Engineer: A proline in one of the target's loops sits where the nanobody's framework, CDR2 and CDR3 meet. The target is an ASCH domain-containing protein from Alphaproteobacteria, possibly just one domain of it.

Target sequence: MVPRLFPGIVAGRKTSTIRWREGPIVPGLLRYVCDGDPALRTIVRVIRVTTMLLRAAAAFLGRAADWPDAVLLDGMREHYPAITLDDAVEIVEHLTPMETEAQQHEPSTVS

Starting nanobody: QVQLQESGGGLVQPGGSLRLSCAASGTISSLYAMGWYRQAPGKERELVASILPGGIINYAESVEGRFTISRDNVKNTLYLQMNSLKPEDTAMYYCRDEKYDSWGQGTQVTVSS

Backbone model:
Amino acid sequence: MVPRLFPGIVAGRKTSTIRWREGPIVPGLLRYVCDGDPALRTIVRVIRVTTMLLRAAAAFLGRAADWPDAVLLDGMREHYPAITLDDAVEIVEHLTPMETEAQQHEPSTVS
Amino acid sequence: QVQLQESGGGLVQPGGSLRLSCAASGTISSLYAMGWYRQAPGKERELVASILPGGIINYAESVEGRFTISRDNVKNTLYLQMNSLKPEDTAMYYCRDEKYDSWGQGTQVTVSS
Repeated sequence: MVPRLFPGIVAGRKTSTIRWREGPIVPGLLRYVCDGDPALRTIVRVIRVTTMLLRAAAAFLGRAADWPDAVLLDGMREHYPAITLDDAVEIVEHLTPMETEAQQHEPSTVS
Repeated sequence: QVQLQESGGGLVQPGGSLRLSCAASGTISSLYAMGWYRQAPGKERELVASILPGGIINYAESVEGRFTISRDNVKNTLYLQMNSLKPEDTAMYYCRDEKYDSWGQGTQVTVSS
């Protein structure tokens, strides 16, 4: 994971990621590692993976007001220069690191 | 193009351990995902564990805490360490290289008393 995005994952501000052609992810544990510093890592629980066209991602994530097509596309092209709005992407939704840790220490009943 | 060959399967008692290996005929790359899948009779093939670009590792809920995926780039080999095996883990296990969309022939794991 690039260093720019890692703090948001650790702090629990970012609980989804949009991935294109990076291989399969399924619900379960996922370990992020910060590029350039392997001691910086965090574990999150993936709860859902949904495939859709990139143009649908902002509405799906409740970010349509913040991410008009041009903003979404420019952001994605920082990592995927060739991506278009008509490309299929995977939306990976996960718990925060804190929520993940709490769930691993308690049997499935949390309120 | 790469050819993949799995090994290390067998018959084991519940609670036992096995280590699967997937030997690649060419250099494997950390720029592409590799993974282990399994298929039980009458069921769809499912992802068990993967190593993705950027050092990301993902485990399916059914195996978390029990299985460990790793890769040896010198030996061009992907591994799956399977501990605390259960009868539900009985399946044919396949290795996949996402760069070449390649599968191995599979290795059978049977967990039975």

How do they fit together?

Analyst: Everything I say about binding comes from computed structures, with nothing measured. Numbering runs sequentially along each chain, with no antibody scheme. That proline is target P24, and binder L47, S50 and E98 touch it. CDR2 follows the same loop, then pairs backbone to backbone with the target strand at L29 and R31.

Engineer: Each trial swaps binder residues in the best design so far. What does S50→T + L52→A do in CDR2?

Analyst: It is a large predicted loss. S50 hydrogen-bonds to the backbone of target P24, and L52 rests against target G23 and I25. The variant has no reliable placement, so the cause is unclear.

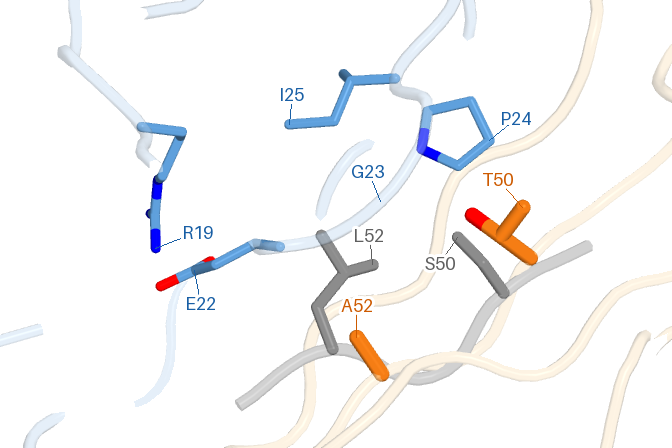
S50→T + L52→A near target E22, G23, P24 and I25, with old side chains gray, new ones orange and target residues blue. Dashes in these pictures mark polar contacts in a single prediction; a bond that most other predictions lack is treated as absent in the text.

Engineer: And E98→H, in CDR3?

Analyst: That comes out ahead in the prediction and is kept. Both side chains lean on target P24, so the contacts don't explain it. A ring may suit the proline, or shedding a negative charge near target E22 may help.

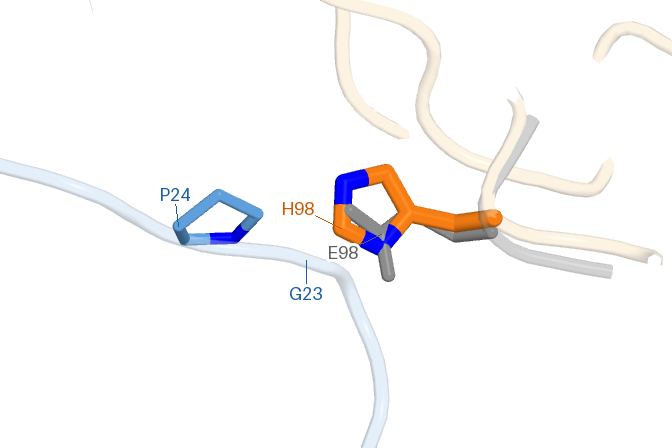
E98→H beside target G23 and P24.

Engineer: What about N58→S in CDR2 + H98→Y?

Analyst: The pair ranks worse. Tyrosine still touches target P24. N58 hydrogen-bonds to the backbone of target V26 and L29, whereas the shorter serine reaches only V26. That missing bond is a plausible cost, though the swaps aren't separated.

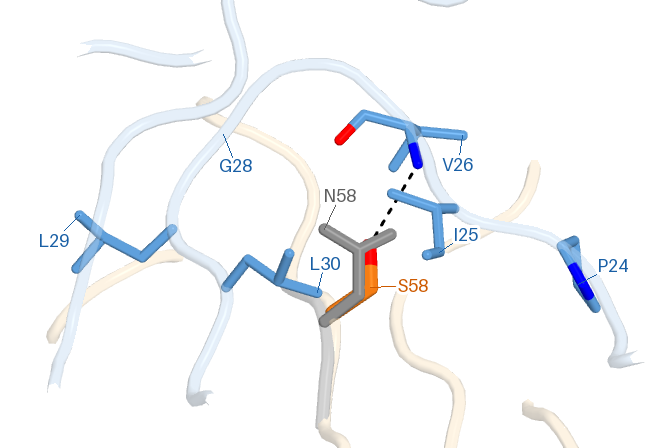
N58→S near target I25, V26 and L29.

Engineer: How does I57→D fare in CDR2?

Analyst: It is predicted to be harmful. Aspartate keeps the backbone bond and packing with target R31 and adds a salt bridge to it. However, binder E61 loses its backbone bond to target P27. An exposed salt bridge may not repay the cost of stripping water from its charges.

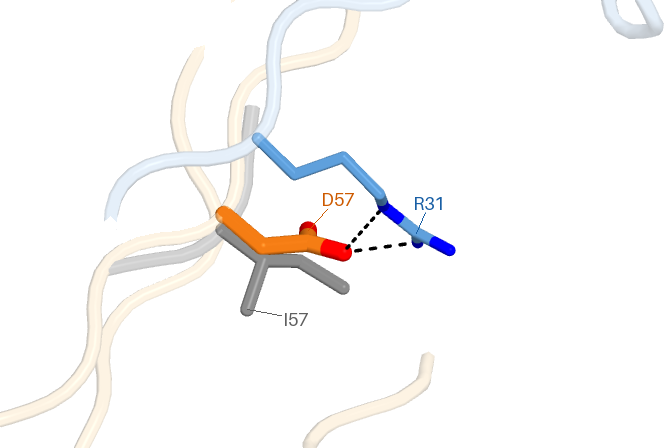
I57→D beside target R31.

Engineer: Take P53→S + N58→E, both in CDR2.

Analyst: They come out far behind in the prediction. P53 lies against target E22 and N58 bonds to the target backbone, but the variant finds no convincing position. Losing proline's rigidity could matter, as could losing asparagine's hydrogen-bond donor.

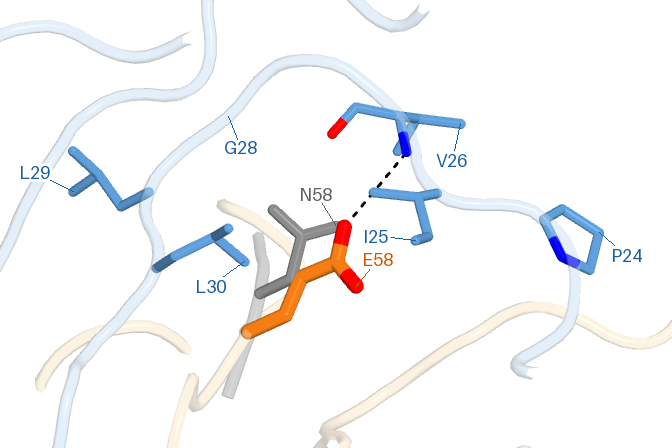
N58→E near target I25, V26 and L29.

Engineer: What happens with A33→K in CDR1 + Y59→N in CDR2?

Analyst: The predicted loss is large. A33 only grazes target E22 and G23, while Y59 pairs with the backbone of target L29. Lysine might be too bulky there, but with no trustworthy model of the complex, neither swap can be singled out.

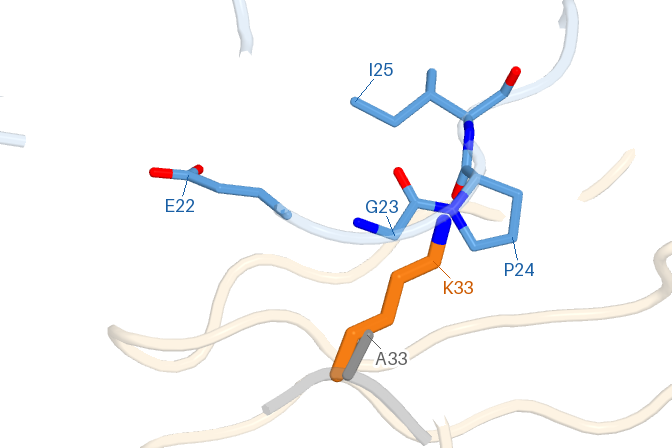
A33→K laid onto the earlier design's pose, near target E22, G23 and P24.

Engineer: And L52→I + Y59→F?

Analyst: These rank far worse. Isoleucine touches target E22 in place of G23 and keeps I25. Phenylalanine retains the backbone bond and adds packing on target L29 and I43, while binder E61 loses its bond to target P27. Such modest shifts don't account for so large a drop.

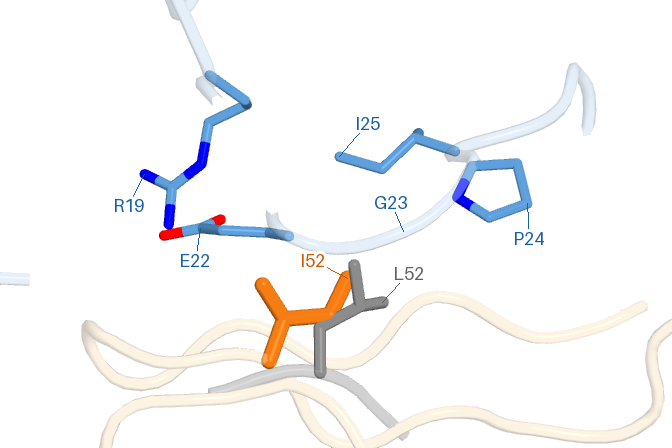
L52→I near target E22, G23 and I25.

Engineer: What does Y59→R do alone?

Analyst: It is predicted to be very harmful. Tyrosine's bond to target L29 uses only backbone, which arginine could also supply, yet the variant has no dependable docking position. I infer that the tyrosine side chain matters, perhaps by supporting the nanobody's own shape.

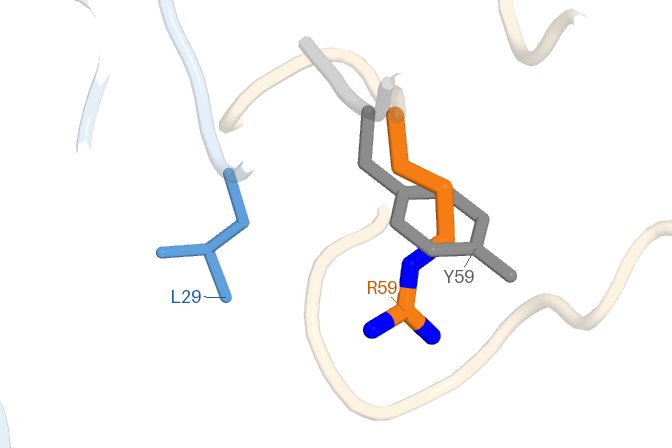
Y59→R beside target L29.

Engineer: How about P53→Y + I57→E?

Analyst: That is a predicted gain, and both swaps carry forward. Where proline rests on target E22, Y53 makes backbone hydrogen bonds with target R19 and E22. E57 keeps the contacts with target R31 and adds a salt bridge. Binder A33 and L52 now pack against target E22, and binder Y37 against P24, although binder S50 and E64 lose bonds to the target backbone. Aspartate also forms that salt bridge, so the gain may lie in glutamate's longer reach or in Y53.

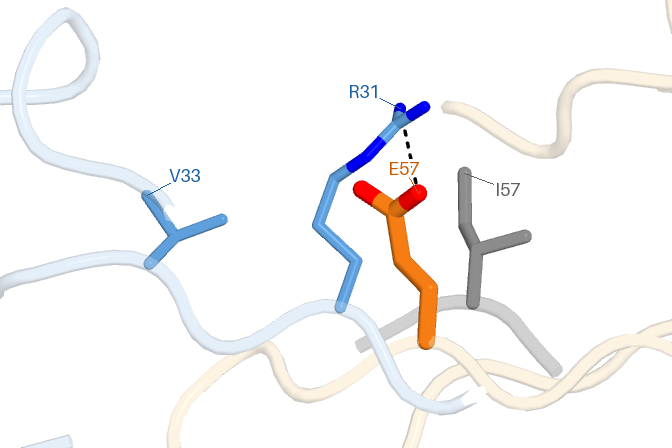
I57→E near target R31 and V33.

Engineer: What follows from G54→L in CDR2 + Y59→W?

Analyst: The design comes out behind in the prediction. Leucine touches target M1 and H79 but lacks glycine's backbone bond to M1. Tryptophan keeps its backbone pairing and spreads over target L29 and R31, while binder N58 slips off target L30. The added bulk apparently doesn't make up for what is lost.

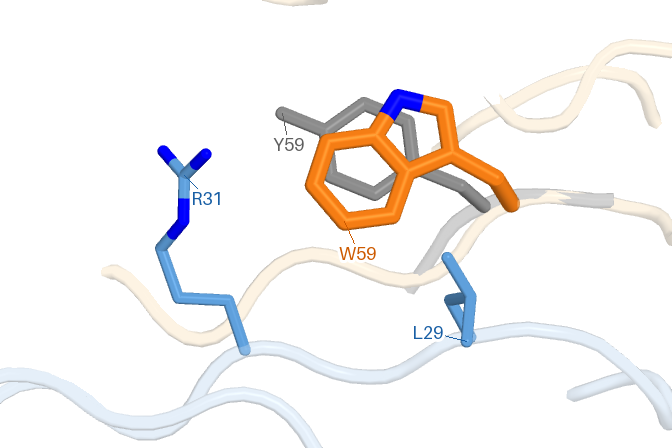
Y59→W beside target L29 and R31.

Engineer: And N58→I + H98→Y?

Analyst: Together they rank far worse. Tyrosine keeps histidine's contacts with target E22 and G23 and adds P24. Isoleucine holds only target L30, giving up I25 and the bonds to the V26 and L29 backbone. A hydrocarbon side chain cannot make those bonds, so position 58 is the likelier cause.

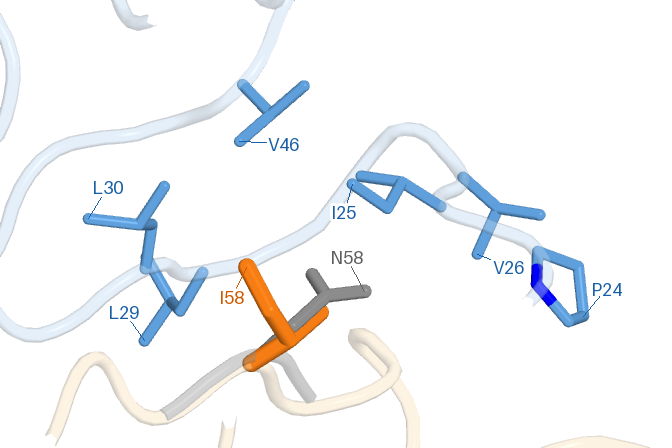
N58→I near target I25, V26, L29 and L30.

Engineer: What about E57→Q + N58→L?

Analyst: The prediction shows a large loss. Glutamine trades the salt bridge with target R31 for a hydrogen bond. Leucine fits against target I25 and L30 but doesn't bond to the backbone, and binder E64 loses its salt bridge to target R45. This suggests that the pocket needs a polar group despite its greasy lining.

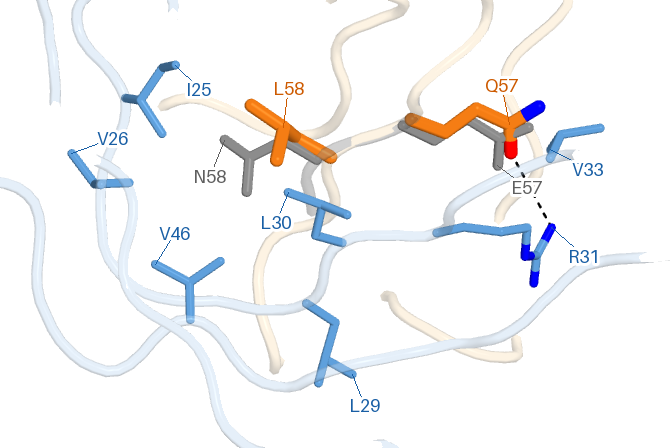
E57→Q + N58→L near target V26, L29, L30 and R31.

Engineer: Where does S50→Q + L52→G land?

Analyst: Far behind in the prediction. S50 by now hardly meets target P24, and glutamine reaches the backbone of target E22. Glycine, though, gives up leucine's packing on target E22 and I25. The space it leaves probably outweighs the new hydrogen bond.

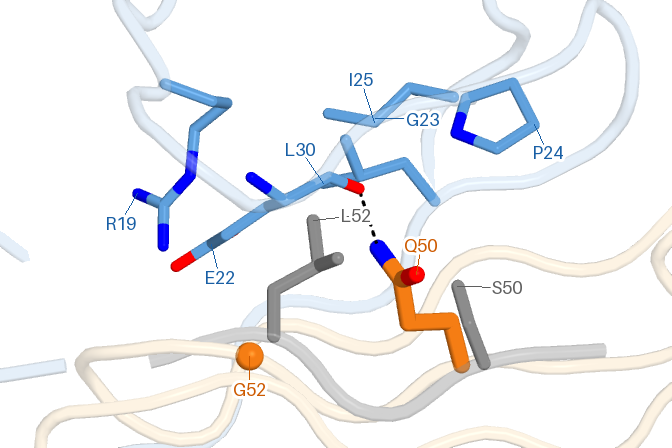
S50→Q + L52→G near target E22, P24 and I25.

Engineer: What do A33→S + G54→D do?

Analyst: They are predicted to be helpful, and both are kept. Serine adds a hydrogen bond to the backbone of target E22 while preserving alanine's packing. Aspartate retains the backbone bond to target M1, packs against it and forms a salt bridge with target R19, though it sits near the like charge of E22. Binder H98 also bonds to the E22 backbone, binder L52 shifts from target I25 to R19, and binder Y53 loses its bond to R19. Small polar groups seem to suit this patch, but either swap could be responsible.

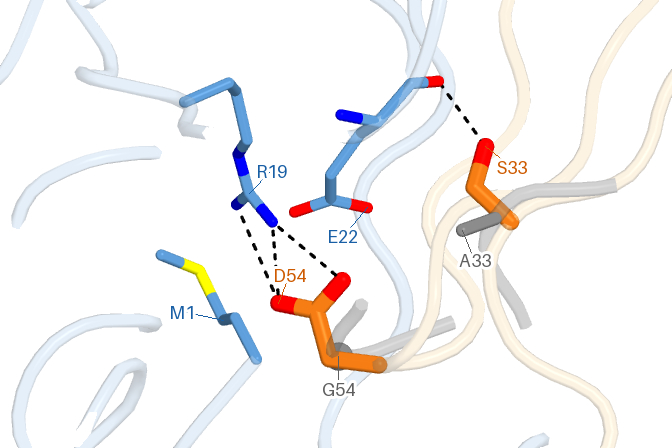
A33→S + G54→D near target M1, R19 and E22.

Engineer: And L52→I by itself?

Analyst: It ranks far worse. Leucine touches target R19 and E22, and isoleucine only E22. Binder S33 also loses its hold on target E22, and binder N58 leaves target L30. The two side chains are isomers, so shape is the likely issue: branching next to the backbone may displace the neighbors.

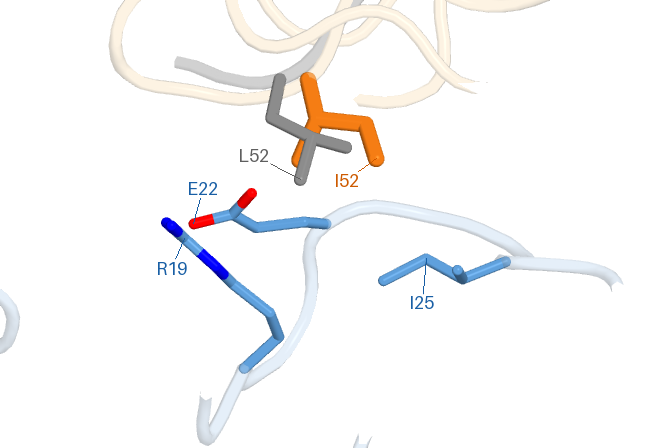
L52→I near target R19, E22 and I25.

Engineer: How does Y32→H in CDR1 + E57→D compare?

Analyst: It is a predicted loss. Binder Y32 lies against target E22, whereas histidine makes no lasting contact. Aspartate keeps the same kinds of contact with target R31, but binder D54 loses its backbone bond to target M1. Either the smaller ring or the shorter acid could be at fault.

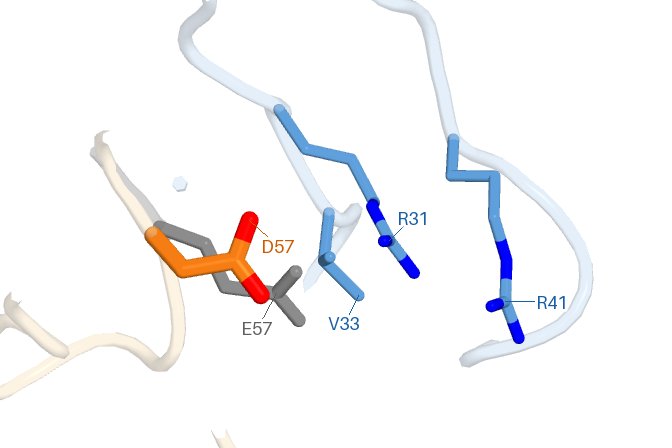
E57→D near target R31 and V33.

Engineer: What about D54→S + Y59→K?

Analyst: That pair is predicted to be very harmful. Serine has only a hydrogen bond to target R19 in place of the salt bridge, and it lets go of target M1. Lysine keeps the backbone bond to target L29, but arginine's result makes a positive side chain here suspect too.

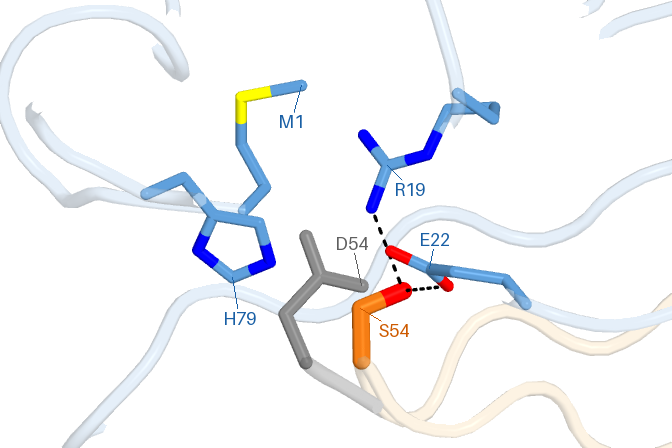
D54→S near target M1, R19 and E22.

Engineer: And I56→T in CDR2 + H98→E?

Analyst: The ranking is about level, so neither is kept. Threonine preserves isoleucine's packing on target L30 and Y32 and adds a hydrogen bond to target R19. Glutamate stays against target E22 and G23 but loses P24 and the bond to the E22 backbone. Since histidine outranks glutamate in the earlier trial, a gain at 56 may be offsetting a loss at 98.

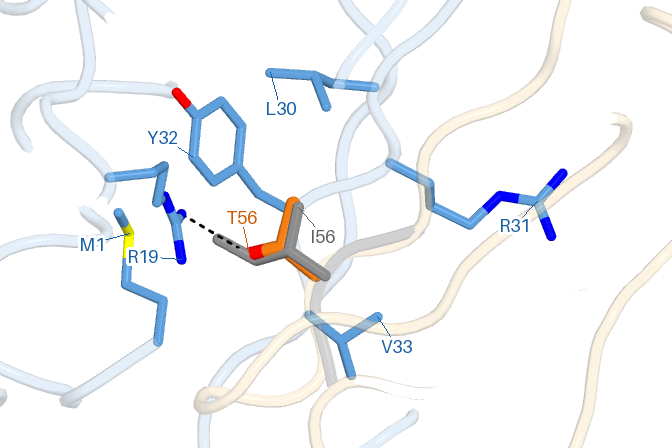
I56→T near target R19, L30 and Y32.

Engineer: What does L52→G + D54→E give?

Analyst: A large predicted loss. Glycine surrenders leucine's packing on target R19 and only brushes E22. Glutamate still touches target M1 and bonds to H79, but it loses the R19 salt bridge and approaches the like charge of target D35. It may simply be too long for this spot.

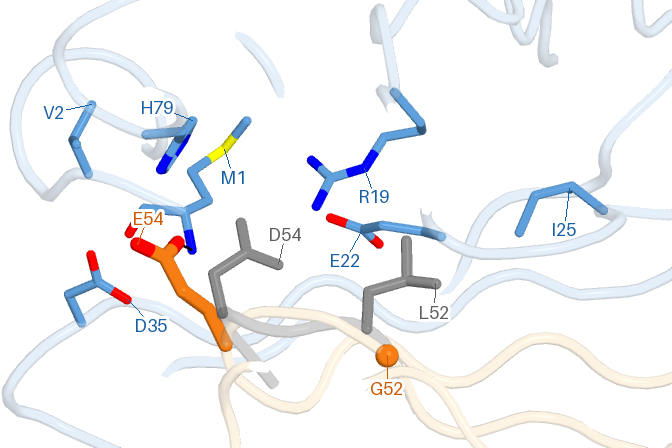
L52→G + D54→E near target M1, R19, E22, D35 and H79.

Engineer: Which design is best overall?

Analyst: The one carrying A33→S + P53→Y + G54→D + I57→E + E98→H. It ranks far better than the start, and its interface is predicted with confidence.

Final nanobody: QVQLQESGGGLVQPGGSLRLSCAASGTISSLYSMGWYRQAPGKERELVASILYDGIENYAESVEGRFTISRDNVKNTLYLQMNSLKPEDTAMYYCRDHKYDSWGQGTQVTVSS

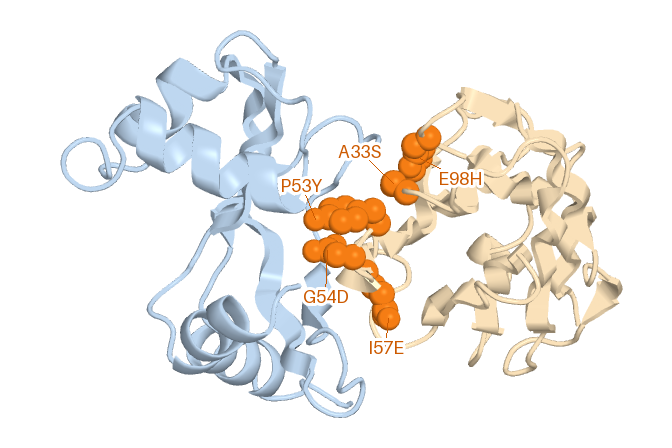
The whole final complex, with the target pale blue, the binder pale orange and side chains that differ from the start as orange spheres.

Engineer: So what does this target want from a binder?

Analyst: The predictions favor a CDR2 that follows the target's backbone. Binder 57 and 59 pair with target R31 and L29, while N58 supplies a compact amide that bonds to target V26 and L29. Every replacement at 58 ranks worse, though always alongside another swap. Leucine is favored at 52 and tyrosine at 59, and single swaps support both.

Around target E22 to P24, the predictions favor a small hydroxyl at binder 33 and rings at 32, 53 and 98, with Y53 also reaching target H79 and Y80. Binder I56 covers target L30 and Y32, and framework Y37 and L47 cover target P24 and V26. Acids face the target's arginines: D54 at R19, E57 at R31 and E64 at R45. Length seems to matter as well as charge, although D54 and E57 each arrive with a partner swap.

The predictions argue against shrinking position 52 or branching it near the backbone, putting a hydrocarbon at 58 or a positive charge at 59, and exchanging the short acid at 54 or the long one at 57 for the other kind.